Minibinder design against an Ignisphaera aggregans nucleotidyltransferase domain-containing protein

Target sequence: MGKAKSAVESQREALKKVLEFVEEVQIKLRERGFIVREAYIVGSRARGDYTNESDTDIALVVDGVEELNILERLSLIKDILKPKIDVRIYSTKEWYSETSAWIKELKKEAKLLPIEK

Starting binder: MRRFSQRELLKLLKILEEMSDEELAKKLVKVVEEMEKNIKIGDKAFKKFERLLKKATPESLGEIISEFERLLESQ

In silico complex, binder last:
């Protein structure tokens, strides 16, 4: 019989997996000429209302993707996606734009991840 | 407010990548993009849209657009 993982342990494991994943994404995107400028945890794990079963939601701010639609962005990294990690790619332009209510709300909860440049 | 989940987007991507009619696929990608910007979608509505996309032809494009418009009006 296994014991339930603590919320703190669950978050620590999620963070480790996310940092490894973002590194893989940076390598993959750099091969195509796209630069990840920032990475954030968003959603329930950023807000603190997560469970052990919660996905880890990630926003990636990427240079050079302005002309790519949402499916083209997903296609760039679909081969390296991980279970329990939900990622959305934003262009640098749209992330820092004052025109998206969705992004403004997302930024209120977003927590910056330490990534290597 | 729920946009498409990553899992839902992956399902749509697979359908569109496997579509042999490239011009139809391009049009449907634009519909998906507009849906993601404007529509909060539930599981039942997503499954209906997914089914329409799987059966898509140039002749059924109008039905797919009508479904998008119906969902938009229900927001």
């Amino acid at each position: 019989m296994g014991k339930a993982k603590s919320a703190v342990e669950s978050q620590r494991e999620a963070l480790k997996k996310v940092l490894e994943f973002v590194e893989e994404v940076q390598i993959k995107l750099r091969e195509r000429g796209f630069i990840v400028r920032e990475a954030y945890i968003v959603g329930s794990r950023a807000r603190g209302d997560y469970t052990n079963e919660s996905d880890t939601d990630i926003a990636l701010v990427v240079d050079g993707v302005e002309e790519l639609n949402i499916l083209e962005r997903l296609s760039l990294i679909k081969d390296i996606l991980k279970p329990k990690i939900d990622v959305r790619i934003y262009s640098t332009k749209e992330w820092y734009s004052e025109t998206s209510a969705w992004i403004k709300e997302l930024k209120k909860e977003a927590k910056l991840l330490p990534i290597e440049k | 407010m729920r946009r498409f989940s990553q899992r839902e987007l992956l399902k749509l991507l697979k359908i569109l990548e496997e579509m042999s009619d490239e011009e139809l696929a391009k049009k449907l990608v634009k519909v998906v993009e507009e849906m993601e910007k404007n529509i909060k979608i539930g599981d039942k509505a997503f499954k209906k849209f997914e089914r329409l996309l799987k059966k898509a032809t140039p002749e059924s494009l109008g039905e797919i657009i009508s479904e998008f418009e119906r969902l938009l009006e229900s927001q």

The site on the target combined a helical patch of Ile70, Leu71, Leu74 and Ser75 with a strand running from Ile85 to Tyr90. Around these lay the target's Asn69, Glu72, Lys78 and Leu81, and a helix bearing Trp102. The 75-residue binder approached with its N-terminal loop and first two helices. All structures and binding effects here were computed, and none is an experimental result. Each round mutated the best binder so far, called the parent sequence.

1. E33A and E36Q, both in helix 2, were predicted to impair binding severely, and were discarded. Ala33 still touched the target's Asn69, and Gln36 its Ile70, but the neutral amide lost the salt bridge that Glu36 had made to the target's Arg88. That may have contributed, although the effects of the two mutations could not be separated.

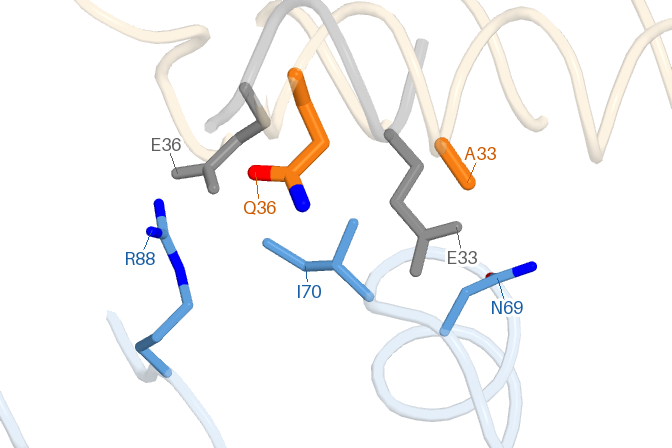
E33A and E36Q by the target's Asn69, Ile70 and Arg88, with old side chains in gray, new ones in orange and target residues in blue. Throughout, dashed lines are the polar contacts of just the one model drawn; the discussion ignores those that don't recur across predictions.

2. V29N with K37N was predicted to bind better and became the parent sequence. In helix 2, Val29 had only grazed the target's Asn69 and Leu71, whereas the amide of Asn29 hydrogen-bonded to Asn69. Position 37 had no lasting contact before or after. The binder's Leu12 also gained packing against the target's Leu71, and its Glu33 a hydrogen bond to the Ile70 backbone. Neither mutation was tested alone.

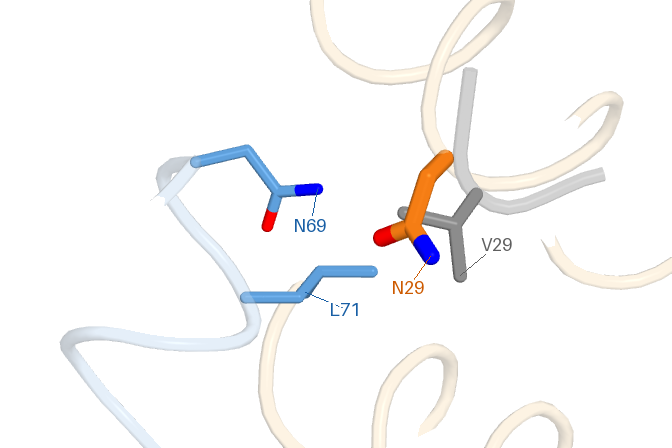
V29N beside the target's Asn69 and Leu71.

3. L52I scored below the parent sequence and was dropped. Neither side chain at this helix 3 position held a contact with the target, so the interface offered no explanation. Isoleucine, which branches close to the backbone, may have suited the binder's own fold less well.

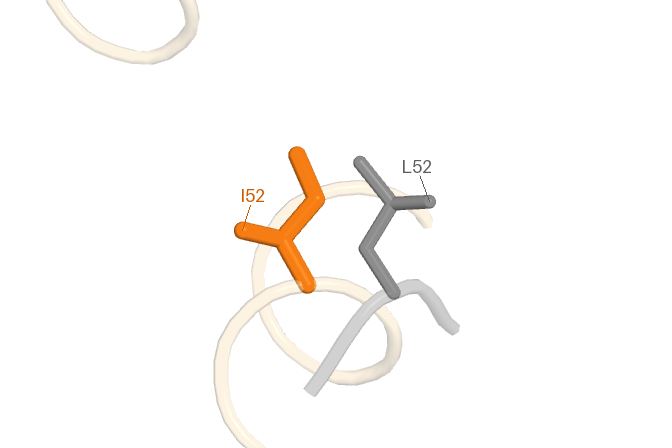
L52I, with the old binder laid onto the new pose and no target residue near enough to draw.

4. V32F made the binder far less likely to bind, by the model, and was not kept. Both valine and phenylalanine packed from helix 2 against the target's Leu71, but the binder's Glu33 lost its hydrogen bond to the target's Ile70 backbone. The ring was probably too bulky for this close fit.

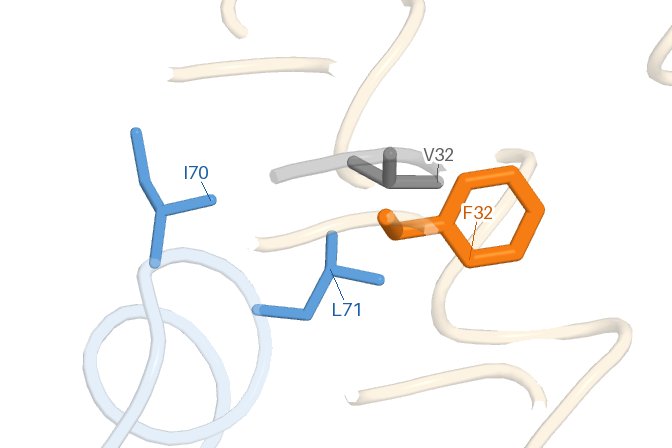
V32F next to the target's Ile70 and Leu71.

5. L9H, in helix 1, was predicted to diminish binding sharply and was rejected. Like leucine, histidine lay against the target's Ile70 and Leu71, but a polar ring was presumably a poor partner for these hydrocarbon side chains. The binder's Leu12, Glu33 and Glu36 all lost contacts with the same patch, while its Glu17 gained a hydrogen bond to the target's Ser75.

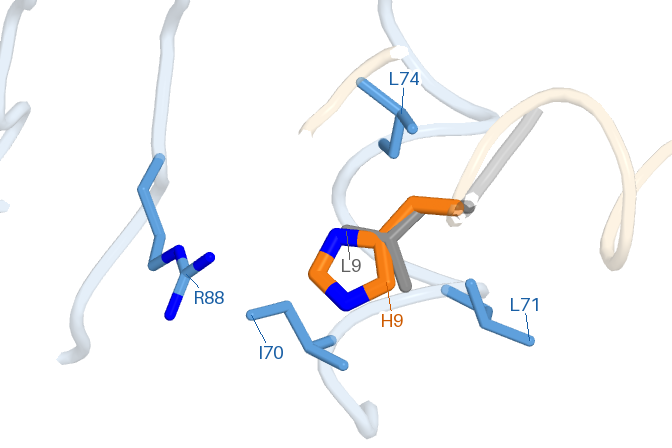
L9H among the target's Ile70, Leu71, Leu74 and Arg88.

6. R3A, L12V and E33L together scored far below the parent sequence, which was retained. In the N-terminal loop, Ala3 gave up arginine's packing on the target's Trp102, though it also removed a positive charge from beside the target's Arg88. The shorter Val12 no longer reached the target's Leu71. Leu33 touched the target's Asn69 but lacked glutamate's hydrogen bond to the Ile70 backbone. Any of these losses could have mattered.

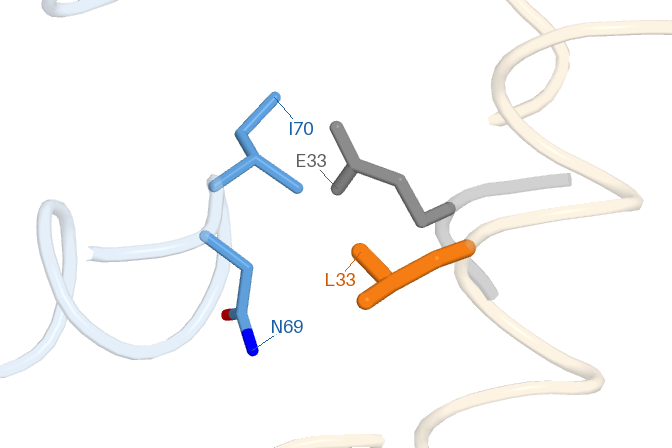
E33L by the target's Asn69 and Ile70.

7. L16Y, N29V and E36A were predicted to improve binding, and all were carried forward. In helix 1, Tyr16 preserved leucine's packing on the target's Leu71 and added hydrogen bonds to its Asn69 and Glu72. Position 29 returned to valine, touching Asn69 without a hydrogen bond. Ala36 lost the salt bridge to the target's Arg88, so that pairing was evidently dispensable in this combination. The binder's Arg2 formed a salt bridge with the target's Asp86, while its Arg3 lost both the Trp102 packing and the like-charge approach to Arg88.

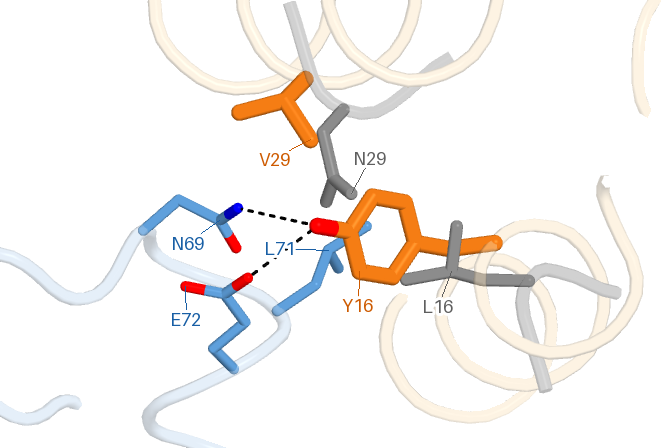
L16Y and N29V near the target's Asn69, Leu71 and Glu72.

8. Q6F was predicted to bind worse and was set aside. From helix 1, Gln6 had packed on the target's Leu81 and Asp86 and made a backbone hydrogen bond with Asp86. Phe6 extended the packing to the target's Leu74 and Val87, but the hydrogen bond disappeared. Polar pairing with the strand seemed to be worth more than extra hydrophobic surface.

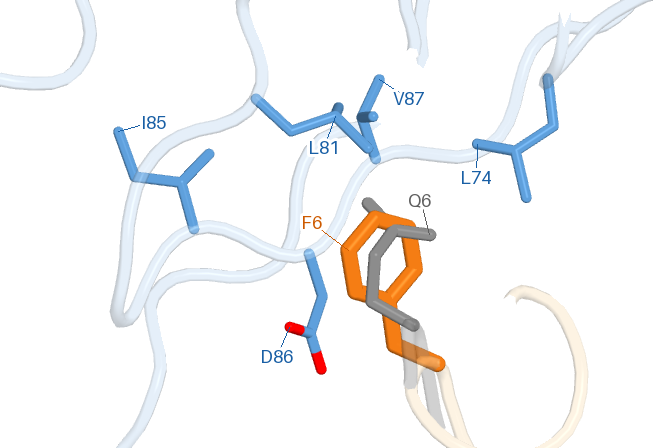
Q6F against the target's Leu74, Leu81, Ile85, Asp86 and Val87.

9. F4M with K48R was much less likely to bind, by the model, and was discarded. The binder's Phe4 had made a backbone hydrogen bond to the target's Arg88, while Lys48, in helix 3, had no stable contact. The variant could not be placed reliably on the target, so its contacts and the cause of the decline remained unknown.

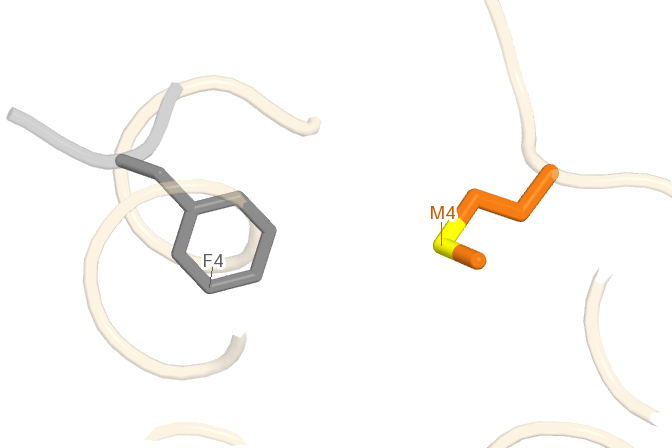
F4M, with the variant laid onto the earlier design's pose and no target residue in range.

10. R3S was predicted to boost binding and gave the next parent sequence. The binder's Arg3 had been making only a backbone hydrogen bond to the target's Arg88. Ser3 hydrogen-bonded to Arg88 and also packed on the target's Trp102. The binder's Met1 gained contact with the target's Glu105, while its Arg2 left Asp57 and Asp86. A small, neutral hydroxyl side chain probably fitted beside Arg88 better than a long, positive one.

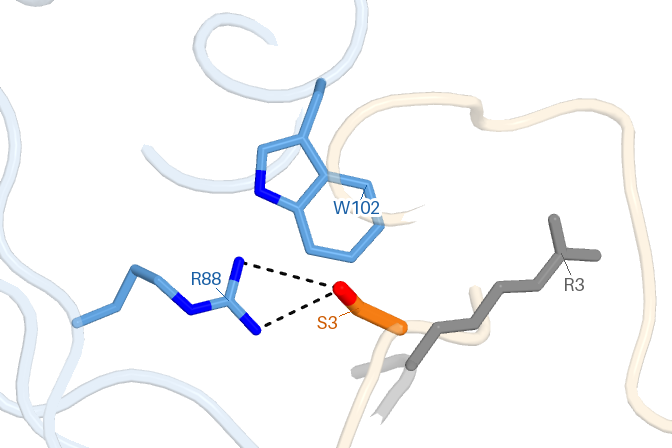
R3S with the target's Arg88 and Trp102.

11. L13I was predicted to impair binding and was not adopted. Leu13, in helix 1, had covered the target's Leu71, Leu74 and Ser75, whereas Ile13 exchanged the Leu71 contact for one with Lys78. The binder's N-terminus also rearranged: Met1 left the target's Trp102 and Glu105, and Ser3 lost its hydrogen bond to Arg88. The shape of the side chain appeared to matter as well as its hydrophobicity.

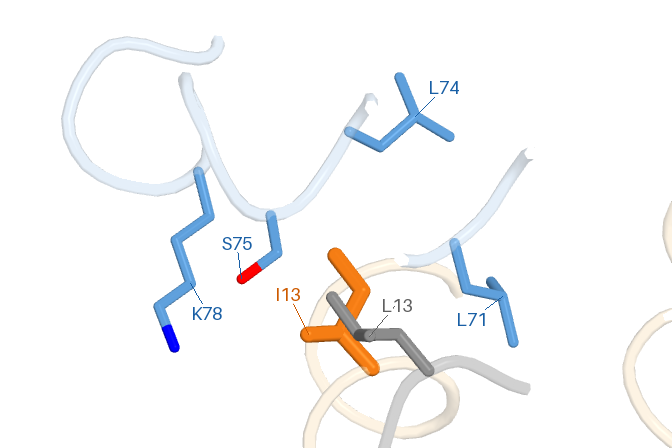
L13I facing the target's Leu71, Leu74, Ser75 and Lys78.

12. Y16L, which restored the starting residue, scored far below the parent sequence, so tyrosine stayed. Leucine could not hydrogen-bond to the target's Asn69 and Glu72, and only brushed its Leu71. The binder's Leu13 also lost contact with the target's Leu74, and its Asn37 with Trp102. This single mutation isolated the value of Tyr16, which likely came from combining a ring for packing with a hydroxyl for the polar rim.

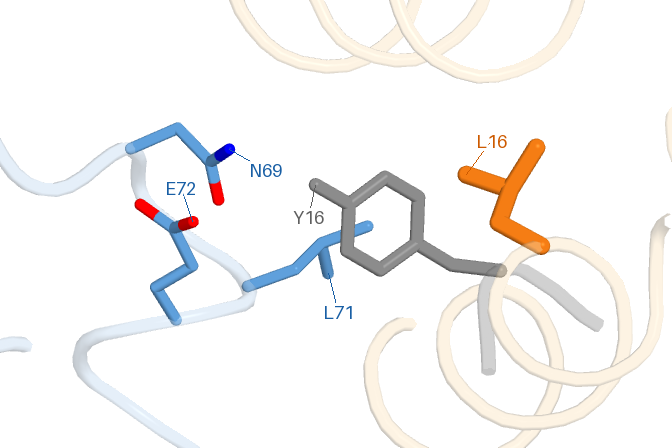
Y16L near the target's Asn69, Leu71 and Glu72.

13. S3Y and L12E were predicted to bind much worse and were dropped. The binder's Ser3 had contacted the target's Arg88 and Trp102, and its Leu12 the target's Leu71. No dependable pose emerged for the variant. Crowding by tyrosine and a charge against a hydrophobic patch were both plausible causes, but neither could be confirmed.

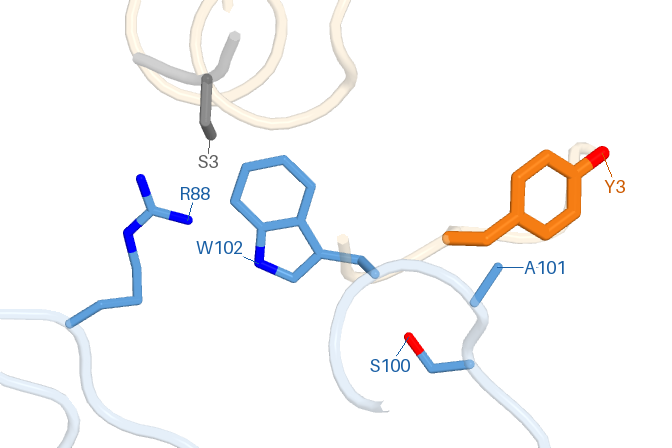
S3Y, with the variant laid onto the earlier design's pose, by the target's Arg88, Ser100, Ala101 and Trp102.

14. L10F scored about level with the parent sequence, which stayed in place. Leu10, in helix 1, had packed on the target's Leu74 and Leu81, while Phe10 only skimmed these and Lys78. The binder's Leu13 picked up contact with Lys78. The position seemed to tolerate a larger hydrophobic residue without benefiting from it.

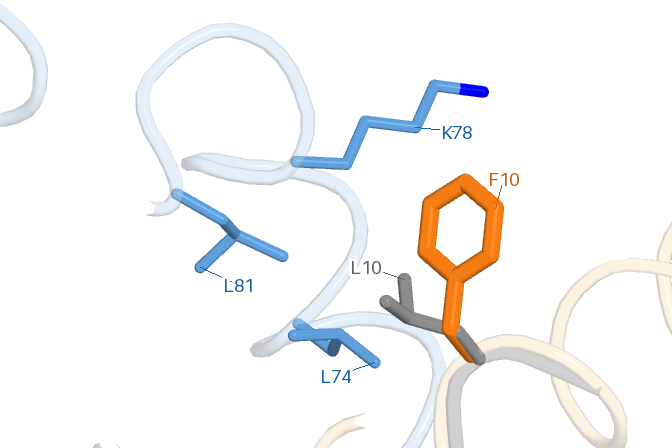
L10F over the target's Leu74, Lys78 and Leu81.

15. E17Y left predicted binding essentially unchanged and was not carried forward. It removed the salt bridge from helix 1 to the target's Lys78, and tyrosine made only glancing contact with the target's Glu72 and Ser75. The salt bridge therefore appeared unnecessary, at least with tyrosine in its place.

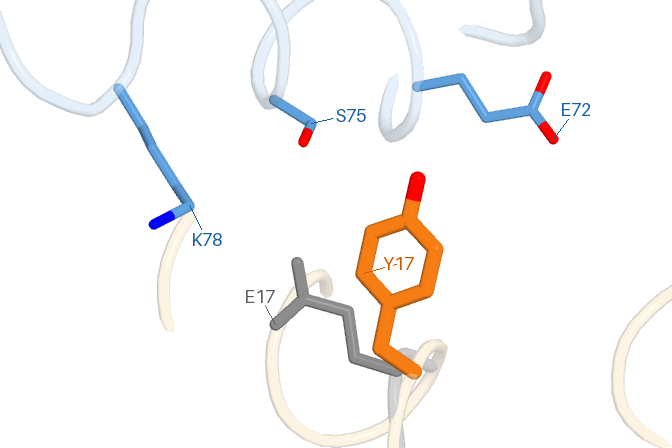
E17Y near the target's Glu72, Ser75 and Lys78.

16. R2P with E17K was predicted to diminish binding greatly and was rejected. Position 2 only grazed the target's Trp102, before and after. Lys17 hydrogen-bonded to the target's Ser75 but brought a positive charge close to its Lys78. Since losing the salt bridge had been tolerated in round 15, charge repulsion or proline's restriction of the loop seemed the likelier cause.

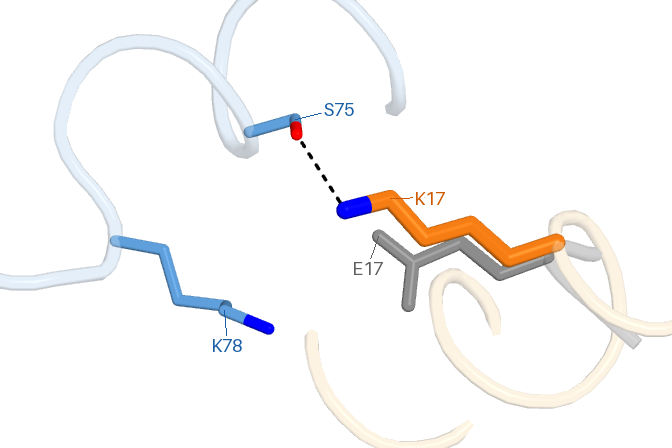
E17K beside the target's Ser75 and Lys78.

The best design was the one from round 10, which differed from the start by R3S, L16Y, E36A and K37N. It was predicted to bind far better than the starting binder, and its interface was modelled with confidence.

Final binder: MRSFSQRELLKLLKIYEEMSDEELAKKLVKVVEEMANNIKIGDKAFKKFERLLKKATPESLGEIISEFERLLESQ

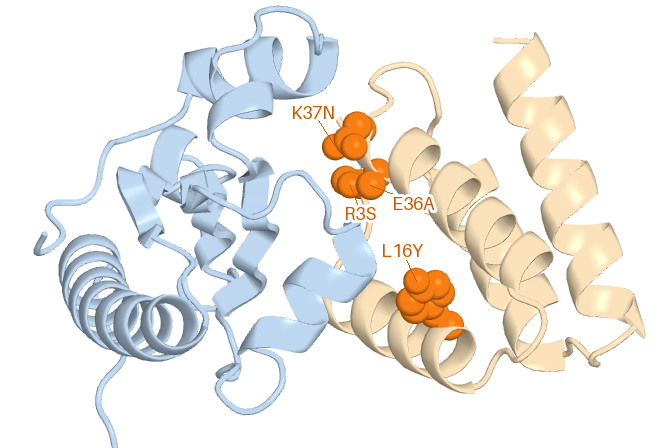
The final complex, with the target in pale blue, the binder in pale orange and the side chains that differ from the start as orange spheres.

Against the target's Ile70, Leu71 and Leu74 patch, the predictions favored closely fitting aliphatic side chains, with leucine at binder positions 9 and 13 and valine at 32. Leu10 and Leu12 added packing in the final model. At the patch's rim they favored Tyr16, hydrogen-bonded to the target's Asn69 and Glu72, while the binder's Glu33 bonded to the Ile70 backbone. Along the target's strand they favored Gln6, whose amide can pair with backbone, and a small, polar Ser3 beside Arg88 and Trp102, with the backbone of the binder's Phe4 also holding Arg88.

The predictions disfavored histidine at binder position 9, isoleucine at 13, leucine at 16 and phenylalanine at 6 or 32. Charge at 12, bulk at 3, proline at 2 and lysine at 17 were also suspect, though each was tried only alongside another mutation. The salt bridges from binder positions 17 and 36 appeared less important than well-matched packing and hydrogen bonds.